Mutating a minibinder against ketol-acid reductoisomerase

The target is the C-terminal knotted domain of ketol-acid reductoisomerase (NADP(+)), or KARI, from Methanothrix thermoacetophila.

Target sequence: TFAEETETDLFGEQVDLCGGVTAMIKAAFETMVQAGYQPEIAYFEACHELKLITDLIHEGGLMKMWNSVSNTAEYGGLTRGDRIINEQSREAMWEILEEIQSGKFAREWILESQAGLPVKKALEQQESEHLIEKVGAELRAMMPWL

Starting binder: SEELAKRELDEIFALIDKLAKEVDPKDTYGKDLLAFIRNYLQKKVKEGVPLAKVAELGQGFLGAYFKEMYIYAARQ

Predicted complex (target, then binder):
């Protein structure tokens, strides 16, 4: 139904395609930089190379991706993934879905829109000031195939 | 020392040049990535970044290059 399509679109973009993935990229980047790794390398590892992984998943699913990476990457990924997406993360996903289904998100959005988008603009500004954006822009400027 | 860092960086540029000659002519992504690495390191040297830090960047970028080429080959 239209309701089901709207609910799944909102959920997927919030927890996965936009919200979840960008939070993961930033968290991995921040952790590496705070641990003393150079930001350019952190950007490659956390962000740039993700395309290769998603292309593999697109071409042949999760198993093609696992079969294409090194044994070390596969073992580390399979054993560490649940430490990141764990019981607490999954509970957050359920809460987000309930907010969508109940209309709580829609009401929040309507009030936000009527107010002129103050929270969205503030968060967008915050995002634009993140170190990953400065580093990424510098690197992308020297990638002519983009 | 600064002299050691300079020698390490020279070796990194030499390796990049060697890899660029050896890359499959049809592998435009591999060629582009090597060119990016070379150009970015040169830019950092020109900007006055300490050579030891530039050499560290070079090692990291080369590691990423080899990892990406490994994954790319597995897609065959």
């Amino acid at each position: 139904t239209f309701a089901e399509e709207t609910e799944t679109d909102l959920f997927g973009e919030q927890v996965d395609l936009c919200g979840g993935v960008t939070a993961m990229i930033k968290a991995a980047f921040e952790t590496m930089v705070q641990a003393g790794y150079q930001p350019e390398i952190a950007y490659f590892e956390a962000c740039h190379e993700l395309k290769l992984i998603t292309d593999l998943i697109h071409e042949g699913g999760l198993m093609k991706m696992w079969n294409s990476v090194s044994n070390t990457a596969e073992y580390g990924g399979l054993t560490r993934g649940d430490r990141i997406i764990n019981e607490q993360s999954r509970e957050a996903m359920w809460e987000i879905l309930e907010e969508i289904q109940s209309g709580k998100f829609a009401r929040e959005w309507i009030l936000e829109s009527q107010a002129g988008l103050p929270v969205k603009k503030a968060l967008e500004q915050q995002e634009s000031e993140h170190l990953i954006e400065k580093v990424g822009a510098e690197l992308r400027a020297m990638m002519p195939w983009l | 020392s600064e002299e050691l860092a300079k020698r390490e960086l020279d070796e990194i540029f030499a390796l990049i040049d060697k890899l660029a000659k050896e890359v499959d002519p049809k592998d435009t992504y591999g060629k582009d990535l090597l060119a990016f690495i070379r150009n970015y390191l040169q830019k950092k040297v020109k900007e006055g970044v300490p050579l030891a830090k530039v050499a560290e960047l070079g090692q990291g970028f080369l590691g990423a290059y080899f990892k990406e080429m490994y994954i790319y080959a597995a897609r065959q």

Every structure and every verdict on binding here comes from prediction, not measurement.

1. Q: The binder's Lys43 forms a salt bridge with target Glu138 and lies against Met142, Ala64 grazes target Phe44 and Glu49, and Arg75 pairs with target Glu59 beside Leu56. What do Lys43Tyr, Ala64Phe and Arg75Glu do together? A: The modelled interaction gets stronger, and this variant becomes the parent sequence. Tyr43 hydrogen-bonds to target Glu138 and keeps Met142, while Phe64 covers target Ile41, Phe44, Glu45 and Glu49. The added aromatic packing may outweigh placing Glu75 near the like charge of target Glu59, though no mutation is tested alone.

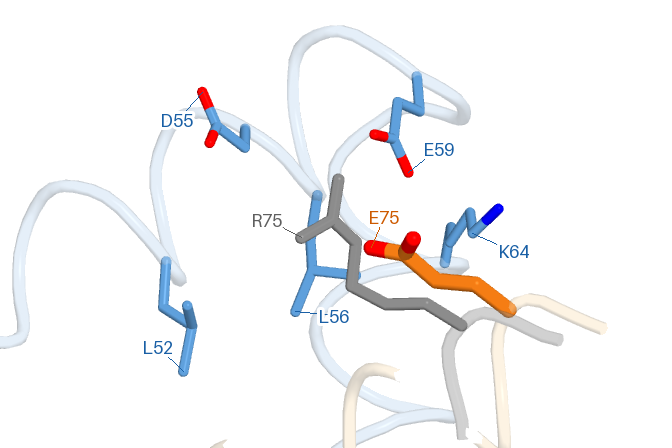
Arg75Glu near target Leu56 and Glu59, with the old side chain gray, the new one orange and target residues blue. Dashes in these pictures mark polar contacts in a single prediction; a bond that most other predictions lack is treated as absent in the text.

2. Q: Tyr40, in the binder's second helix, hydrogen-bonds to target Glu40 and Glu138 and rests on Leu139 and Met142. How does Tyr40Lys fare? A: The modelled interaction is far weaker, and no reliable bound structure emerges. Lysine complements the glutamates in charge, but probably cannot replace a ring that fills hydrophobic space while presenting a hydroxyl.

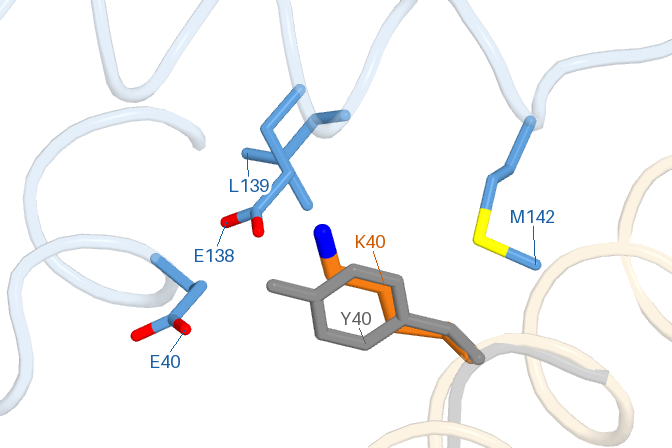
Tyr40Lys, laid onto the parent's pose, with target Glu40, Glu138, Leu139 and Met142.

3. Q: In the binder's third helix, Glu56 hydrogen-bonds to target Gln38, Glu68 lies against target Glu49, and Tyr70 brushes target Ser68. What follows from Glu56Tyr, Glu68Thr and Tyr70Asn? A: The modelled interaction weakens, so the parent stays. Tyr56 packs against target Gln38 with a backbone hydrogen bond, Thr68 hardly reaches the target, and Asn70 has no lasting contact. Lost packing may cost more than removing a charge repulsion gains.

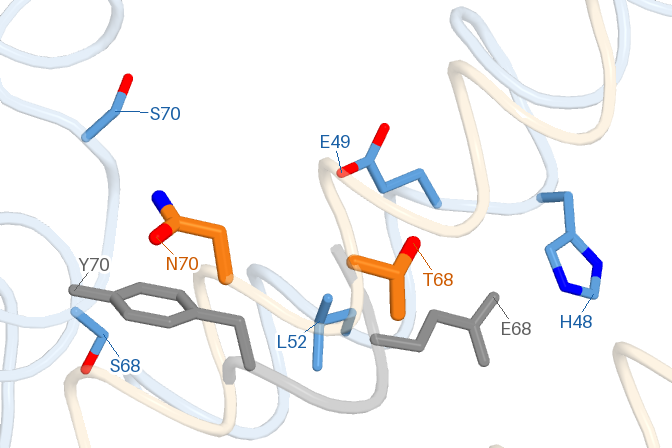
Glu68Thr and Tyr70Asn near target Glu49, Leu52 and Ser68.

4. Q: The binder's Lys44 bridges target Glu40 and Glu138, while Glu68 and Glu75 sit near target Glu49 and Glu59, respectively. What happens with Lys44Leu, Glu68Gln and Glu75Asp? A: A much weaker modelled interaction results, with no dependable placement of the binder. Losing the lysine's salt bridges is a plausible cause, but the mutations cannot be separated.

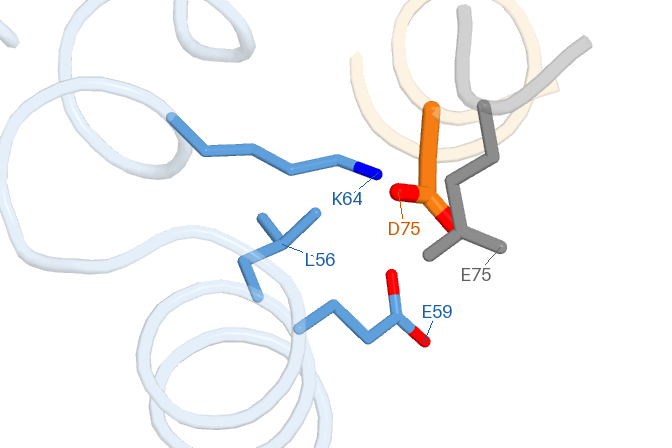
Glu75Asp with target Leu56, Glu59 and Lys64.

5. Q: Lys67, in the binder's third helix, forms a salt bridge with target Glu45. What does Lys67Arg do? A: It strengthens the modelled interaction and is carried forward into the parent sequence. Arg67 pairs with both target Glu45 and Glu49 and leans on Leu52. Its longer reach and broad guanidinium group probably suit these acids, which lie one helical turn apart.

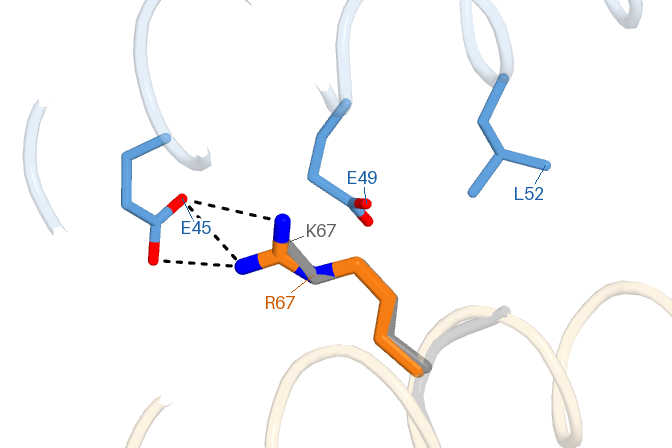
Lys67Arg with target Glu45, Glu49 and Leu52.

6. Q: The binder's Leu57 nestles against target Gln38, Glu40 and Ile41. What is the effect of Leu57Gly? A: The modelled interaction gets much weaker, and the binder's position becomes uncertain. Glycine removes the packing side chain and may also loosen the third helix.

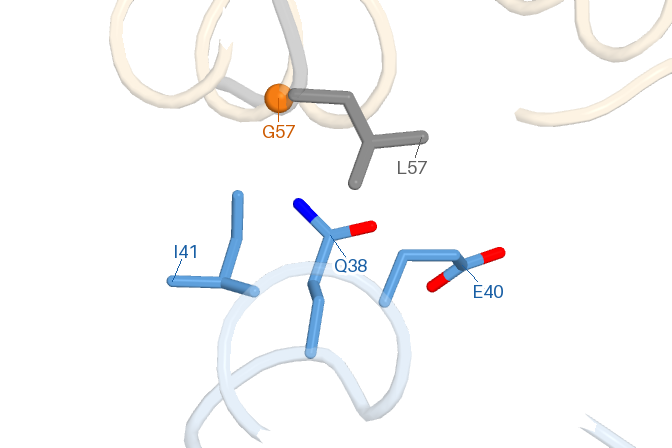
Leu57Gly, laid onto the parent's pose, with target Gln38, Glu40 and Ile41.

7. Q: Phe36, in the binder's second helix, sits among target Phe44, Leu139, Met142, Met143 and Trp145. How does Phe36Leu compare? A: The modelled interaction weakens sharply, leaving no trustworthy complex. Leucine is hydrophobic too, so this patch seems to need the size or flat face of the ring.

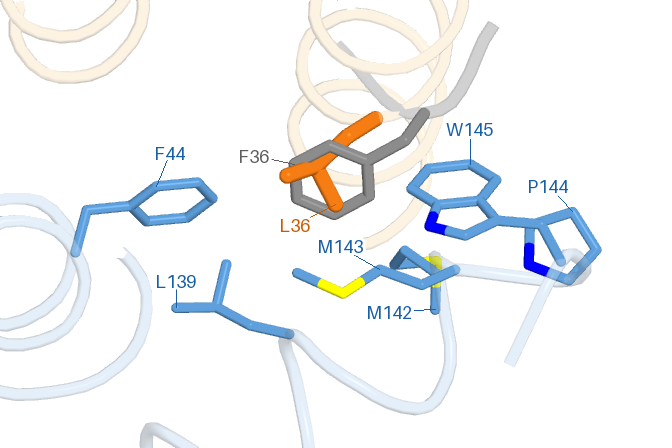
Phe36Leu with target Phe44, Leu139, Met142, Met143 and Trp145.

8. Q: The binder's Tyr29 and Asp32 both touch target Trp145, Asp32 also meets Pro144, and Glu75 rests on target Leu56. What comes of Tyr29Phe, Asp32Glu and Glu75Ser? A: Together they make the modelled interaction far weaker. Phe29 leaves target Trp145, Glu32 hydrogen-bonds to it but loses Pro144, and Ser75 only skims the surface. Binder Leu33 also slips off that tryptophan, so disturbed packing there may contribute.

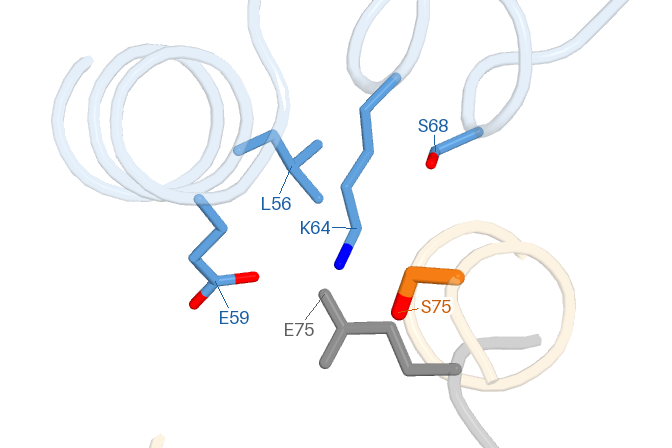
Glu75Ser with target Leu56, Glu59, Lys64 and Ser68.

9. Q: The parent's Leu57 lies on target Gln38, Glu40 and Ile41. What does Leu57His bring? A: Here the modelled interaction is much weaker, without a credible bound arrangement. Histidine supplies bulk, but a flat polar ring probably fits target Ile41 poorly. Taken with round 6, this suggests a need for nonpolar packing.

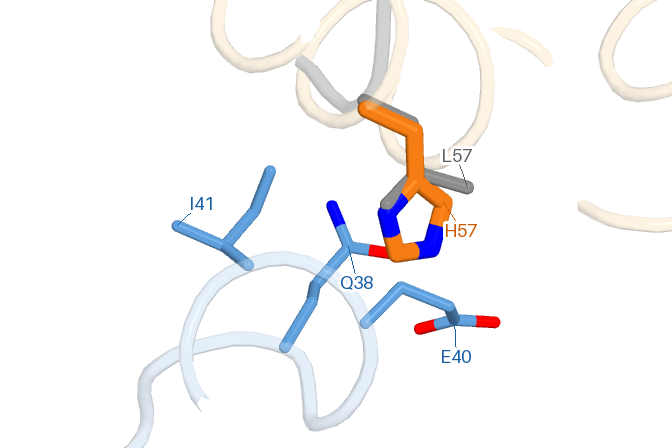
Leu57His, laid onto the parent's pose, with target Gln38, Glu40 and Ile41.

10. Q: The binder's Tyr29 touches target Trp145, Tyr70 grazes target Ser68, and Ile71 contacts target Leu52, Leu56 and Ser68. How do Tyr29Asp, Tyr70Phe and Ile71Phe fare? A: The modelled interaction gets weaker. Asp29 loses touch with the target, Phe70 remains marginal, and Phe71 trades target Leu56 for Val69. Binder Leu33 again leaves target Trp145, and lost packing at either end of the interface could be responsible.

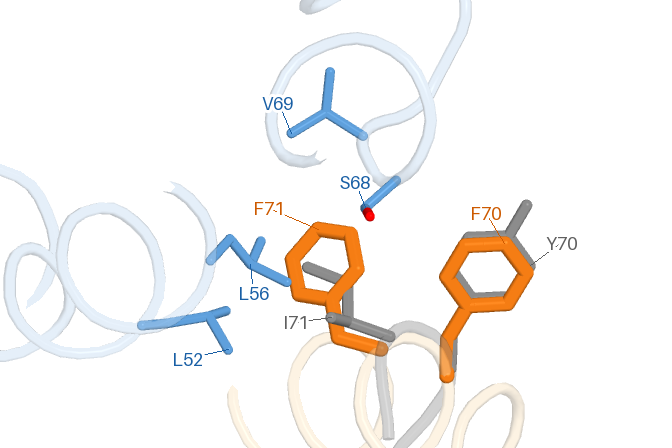
Ile71Phe and Tyr70Phe with target Leu52, Leu56, Ser68 and Val69.

11. Q: The binder's Leu33 packs against target Trp145, Leu57 against target Gln38, Glu40 and Ile41, and Glu75 lies near target Glu59. What do Leu33Ile, Leu57Met and Glu75Arg yield? A: They yield a far weaker modelled interaction. Arg75 regains its salt bridge and Ile33 still meets the tryptophan, but Met57 misses target Ile41, and binder Tyr40 loses its hydrogen bond to target Glu40. Altered shape at 33 or 57 may outweigh the favorable charge pair.

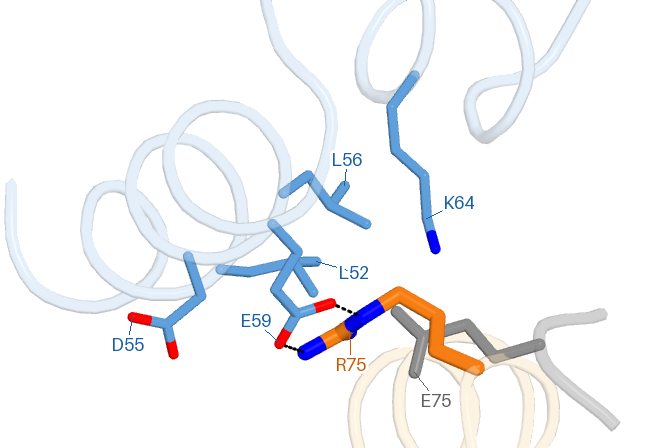
Glu75Arg with target Asp55, Leu56 and Glu59.

12. Q: The binder's Asp32 touches target Pro144 and Trp145, Glu56 hydrogen-bonds to target Gln38, and Arg67 bridges target Glu45 and Glu49. What about Asp32Glu, Glu56Asp and Arg67Val? A: The modelled interaction drops steeply in strength. Glu32 keeps only the tryptophan, the shorter Asp56 scarcely reaches the glutamine, and Val67 makes no stable contact. Given round 5, the missing arginine is a likely contributor.

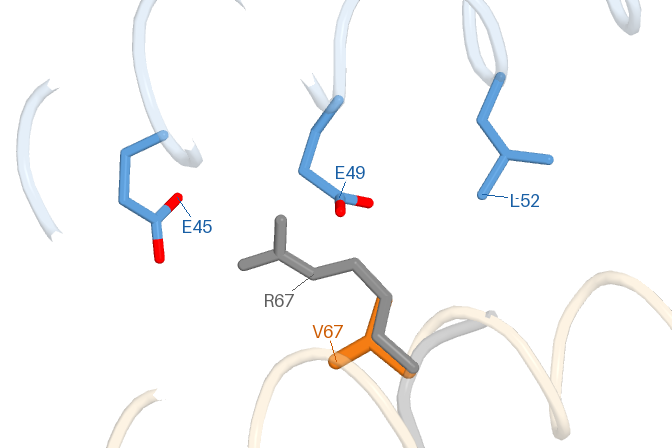
Arg67Val with target Glu45, Glu49 and Leu52.

13. Q: The binder's Tyr29 rests on target Trp145, Phe64 covers target Ile41, Phe44, Glu45 and Glu49, and Glu75 faces target Glu59. What is the result of Tyr29Glu, Phe64Ile and Glu75Arg? A: The modelled interaction is essentially unchanged, and the parent is retained. Glu29 only brushes target Lys51, Ile64 keeps the old contacts except target Ile41, and Arg75 pairs with target Glu59. Gains and losses may cancel.

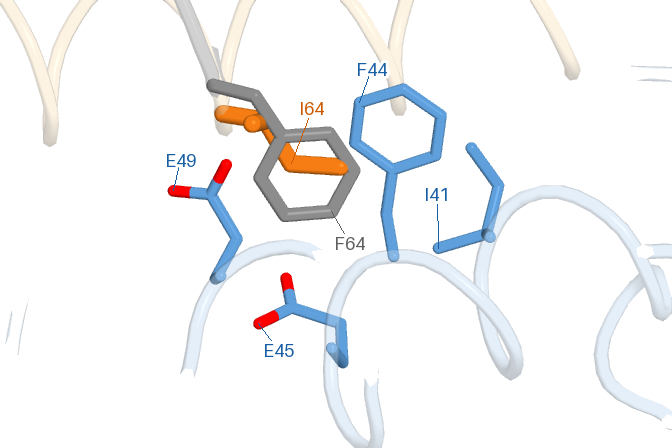
Phe64Ile with target Ile41, Phe44, Glu45 and Glu49.

14. Q: The binder's Ala35 has no regular target partner, Tyr70 grazes target Ser68, and Glu75 lies on target Leu56 near Glu59. How do Ala35Glu, Tyr70Lys and Glu75Arg perform? A: The modelled interaction grows stronger, and all three enter the parent sequence. Glu35 and Lys70 make no persistent target contact, while Arg75 bridges target Asp55 and Glu59. Binder Glu68 also gains a hydrogen bond to target His48. Turning repulsion into attraction at 75 is a plausible explanation, though that mutation is not isolated.

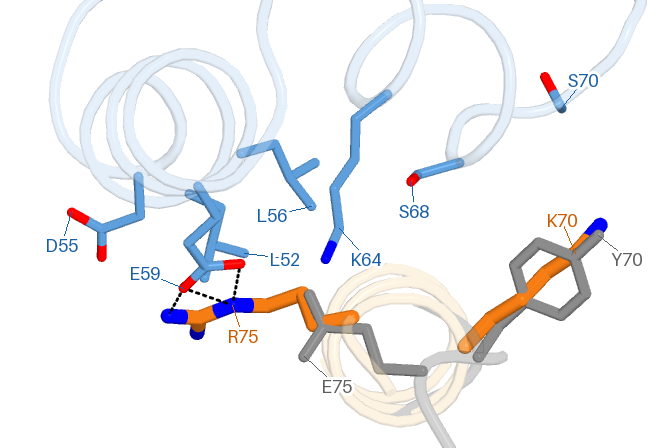
Glu75Arg and Tyr70Lys with target Asp55, Leu56, Glu59 and Ser68.

15. Q: The binder's Phe36 fills the patch between target Phe44 and Trp145, while Gly60 and Ala74 lightly touch target Ile41 and Ser68, respectively. What follows from Phe36Asp, Gly60Pro and Ala74Leu? A: The modelled interaction becomes far weaker, and no convincing complex forms. Aspartate would bring a charge into a hydrophobic patch, and proline could kink the third helix. Either might be enough.

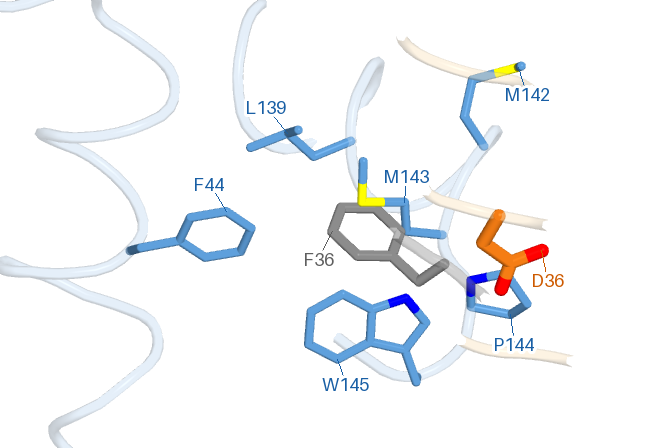
Phe36Asp with target Phe44, Leu139, Met142, Met143 and Trp145.

16. Q: The binder's Asp32 contacts target Pro144 and Trp145. Its Tyr40 and Tyr43 both hydrogen-bond to target Glu138, and Tyr40 also to target Glu40. What do Asp32Asn, Tyr40Phe and Tyr43Asn do? A: They greatly weaken the modelled interaction. Asn32 keeps only the tryptophan, Phe40 packs without hydrogen bonds, and Asn43 just grazes target Met142. Binder Lys44 also lets go of target Glu138, so stripping that glutamate of partners probably matters.

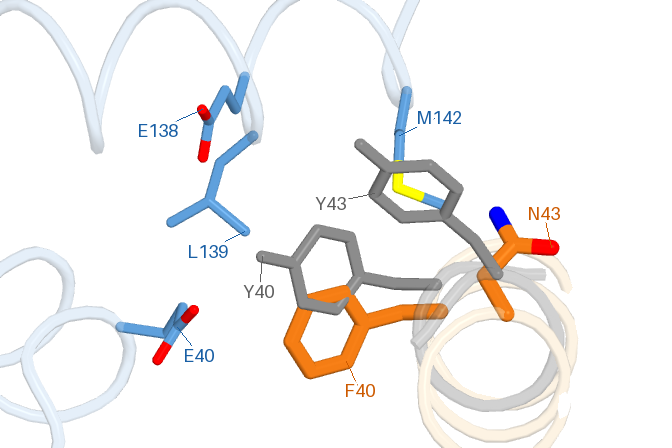
Tyr40Phe and Tyr43Asn with target Glu40, Glu138, Leu139 and Met142.

17. Q: The binder's Lys53 has a backbone hydrogen bond with target Gln38, Leu57 packs beside it, and Arg67 pairs with target Glu45 and Glu49. How do Lys53Arg, Leu57Phe and Arg67Glu turn out? A: The modelled interaction is much weaker, with the binding geometry unresolved. Glu67 would face like charges, and Phe57 may be too bulky for the leucine's place.

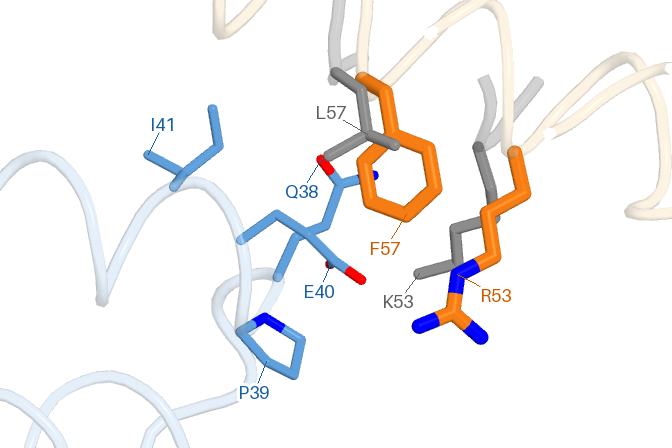
Leu57Phe and Lys53Arg with target Gln38, Pro39, Glu40 and Ile41.

18. Q: The binder's Tyr43 engages target Glu138 and Met142, Lys53 bonds to target Gln38, and Ala74 skims target Ser68. What happens with Tyr43Met, Lys53Glu and Ala74Arg? A: A large loss of strength follows in the modelled interaction. Glu53 preserves the backbone bond and Arg74 hydrogen-bonds to the backbone of target Ser68 and Val69, but Met43 retains only target Met142. As in round 16, losing the tyrosine's hold on target Glu138 may contribute.

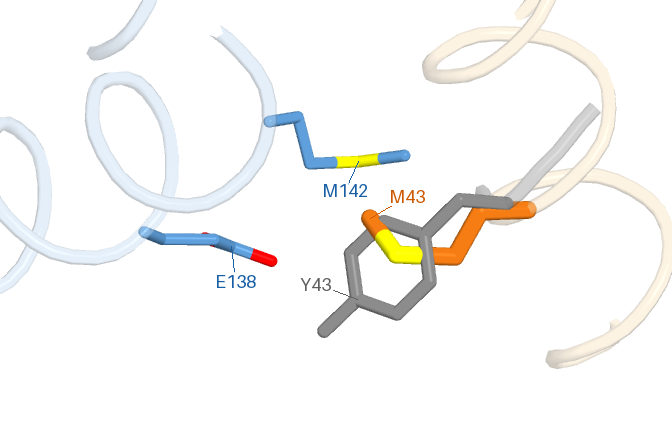
Tyr43Met with target Glu138 and Met142.

19. Q: Leu33, in the binder's second helix, lies against target Trp145. What does Leu33Ile do alone? A: The modelled interaction gets far weaker. Ile33 still touches the tryptophan, but binder Tyr29 and Glu68 lose their hydrogen bonds to target His48. Branching close to the backbone may shift the helix, although the contacts do not fully explain so large an effect. This mutation could also account for much of round 11.

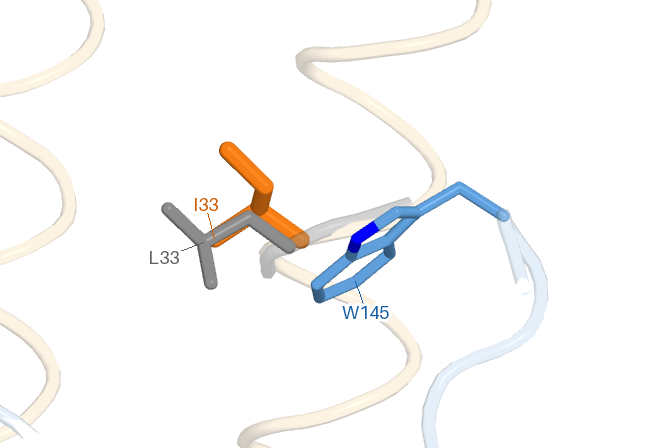
Leu33Ile with target Trp145.

The best design is the parent sequence from round 14, carrying Ala35Glu, Lys43Tyr, Ala64Phe, Lys67Arg and Tyr70Lys, with Arg75 restored. Its interface is confidently predicted, and its modelled interaction is far stronger than that of the start.

Final binder: SEELAKRELDEIFALIDKLAKEVDPKDTYGKDLLEFIRNYLQYKVKEGVPLAKVAELGQGFLGFYFREMKIYAARQ

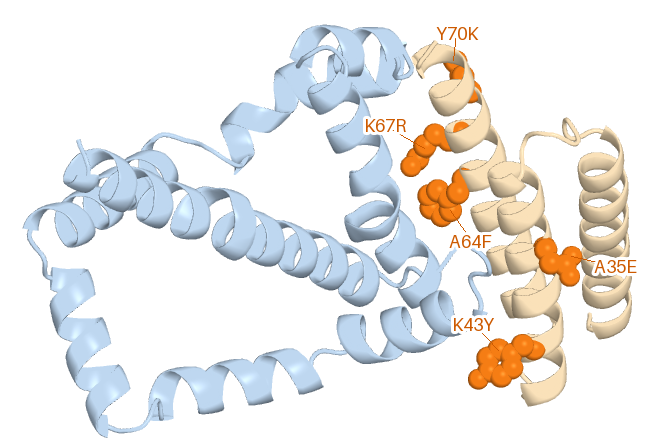
The final complex, with the target pale blue, the binder pale orange and side chains that differ from the start as orange spheres.

Against this target, the predictions favor a hydrophobic center with polar partners for the surrounding acids. In the binder's second helix, that means Phe36 in the patch around target Phe44 and Met142, and Leu33 beside target Trp145. Tyr40, Tyr43 and Lys44 serve the acidic pair of target Glu40 and Glu138, though only Tyr40 is tested alone.

In the third helix, they favor Leu57 against target Ile41 and Arg67 between target Glu45 and Glu49. With less certainty, they favor a large hydrophobic residue at 64, Ile71 on target Leu56, and Arg75 facing target Asp55 and Glu59.

The changes to avoid are shrinking Phe36, trading Tyr40's ring for a charge, putting glycine or histidine at 57, and probably removing the positive charge at 44 or 67. Even conservative swaps need care, since Phe36Leu and Leu33Ile each greatly weaken predicted binding.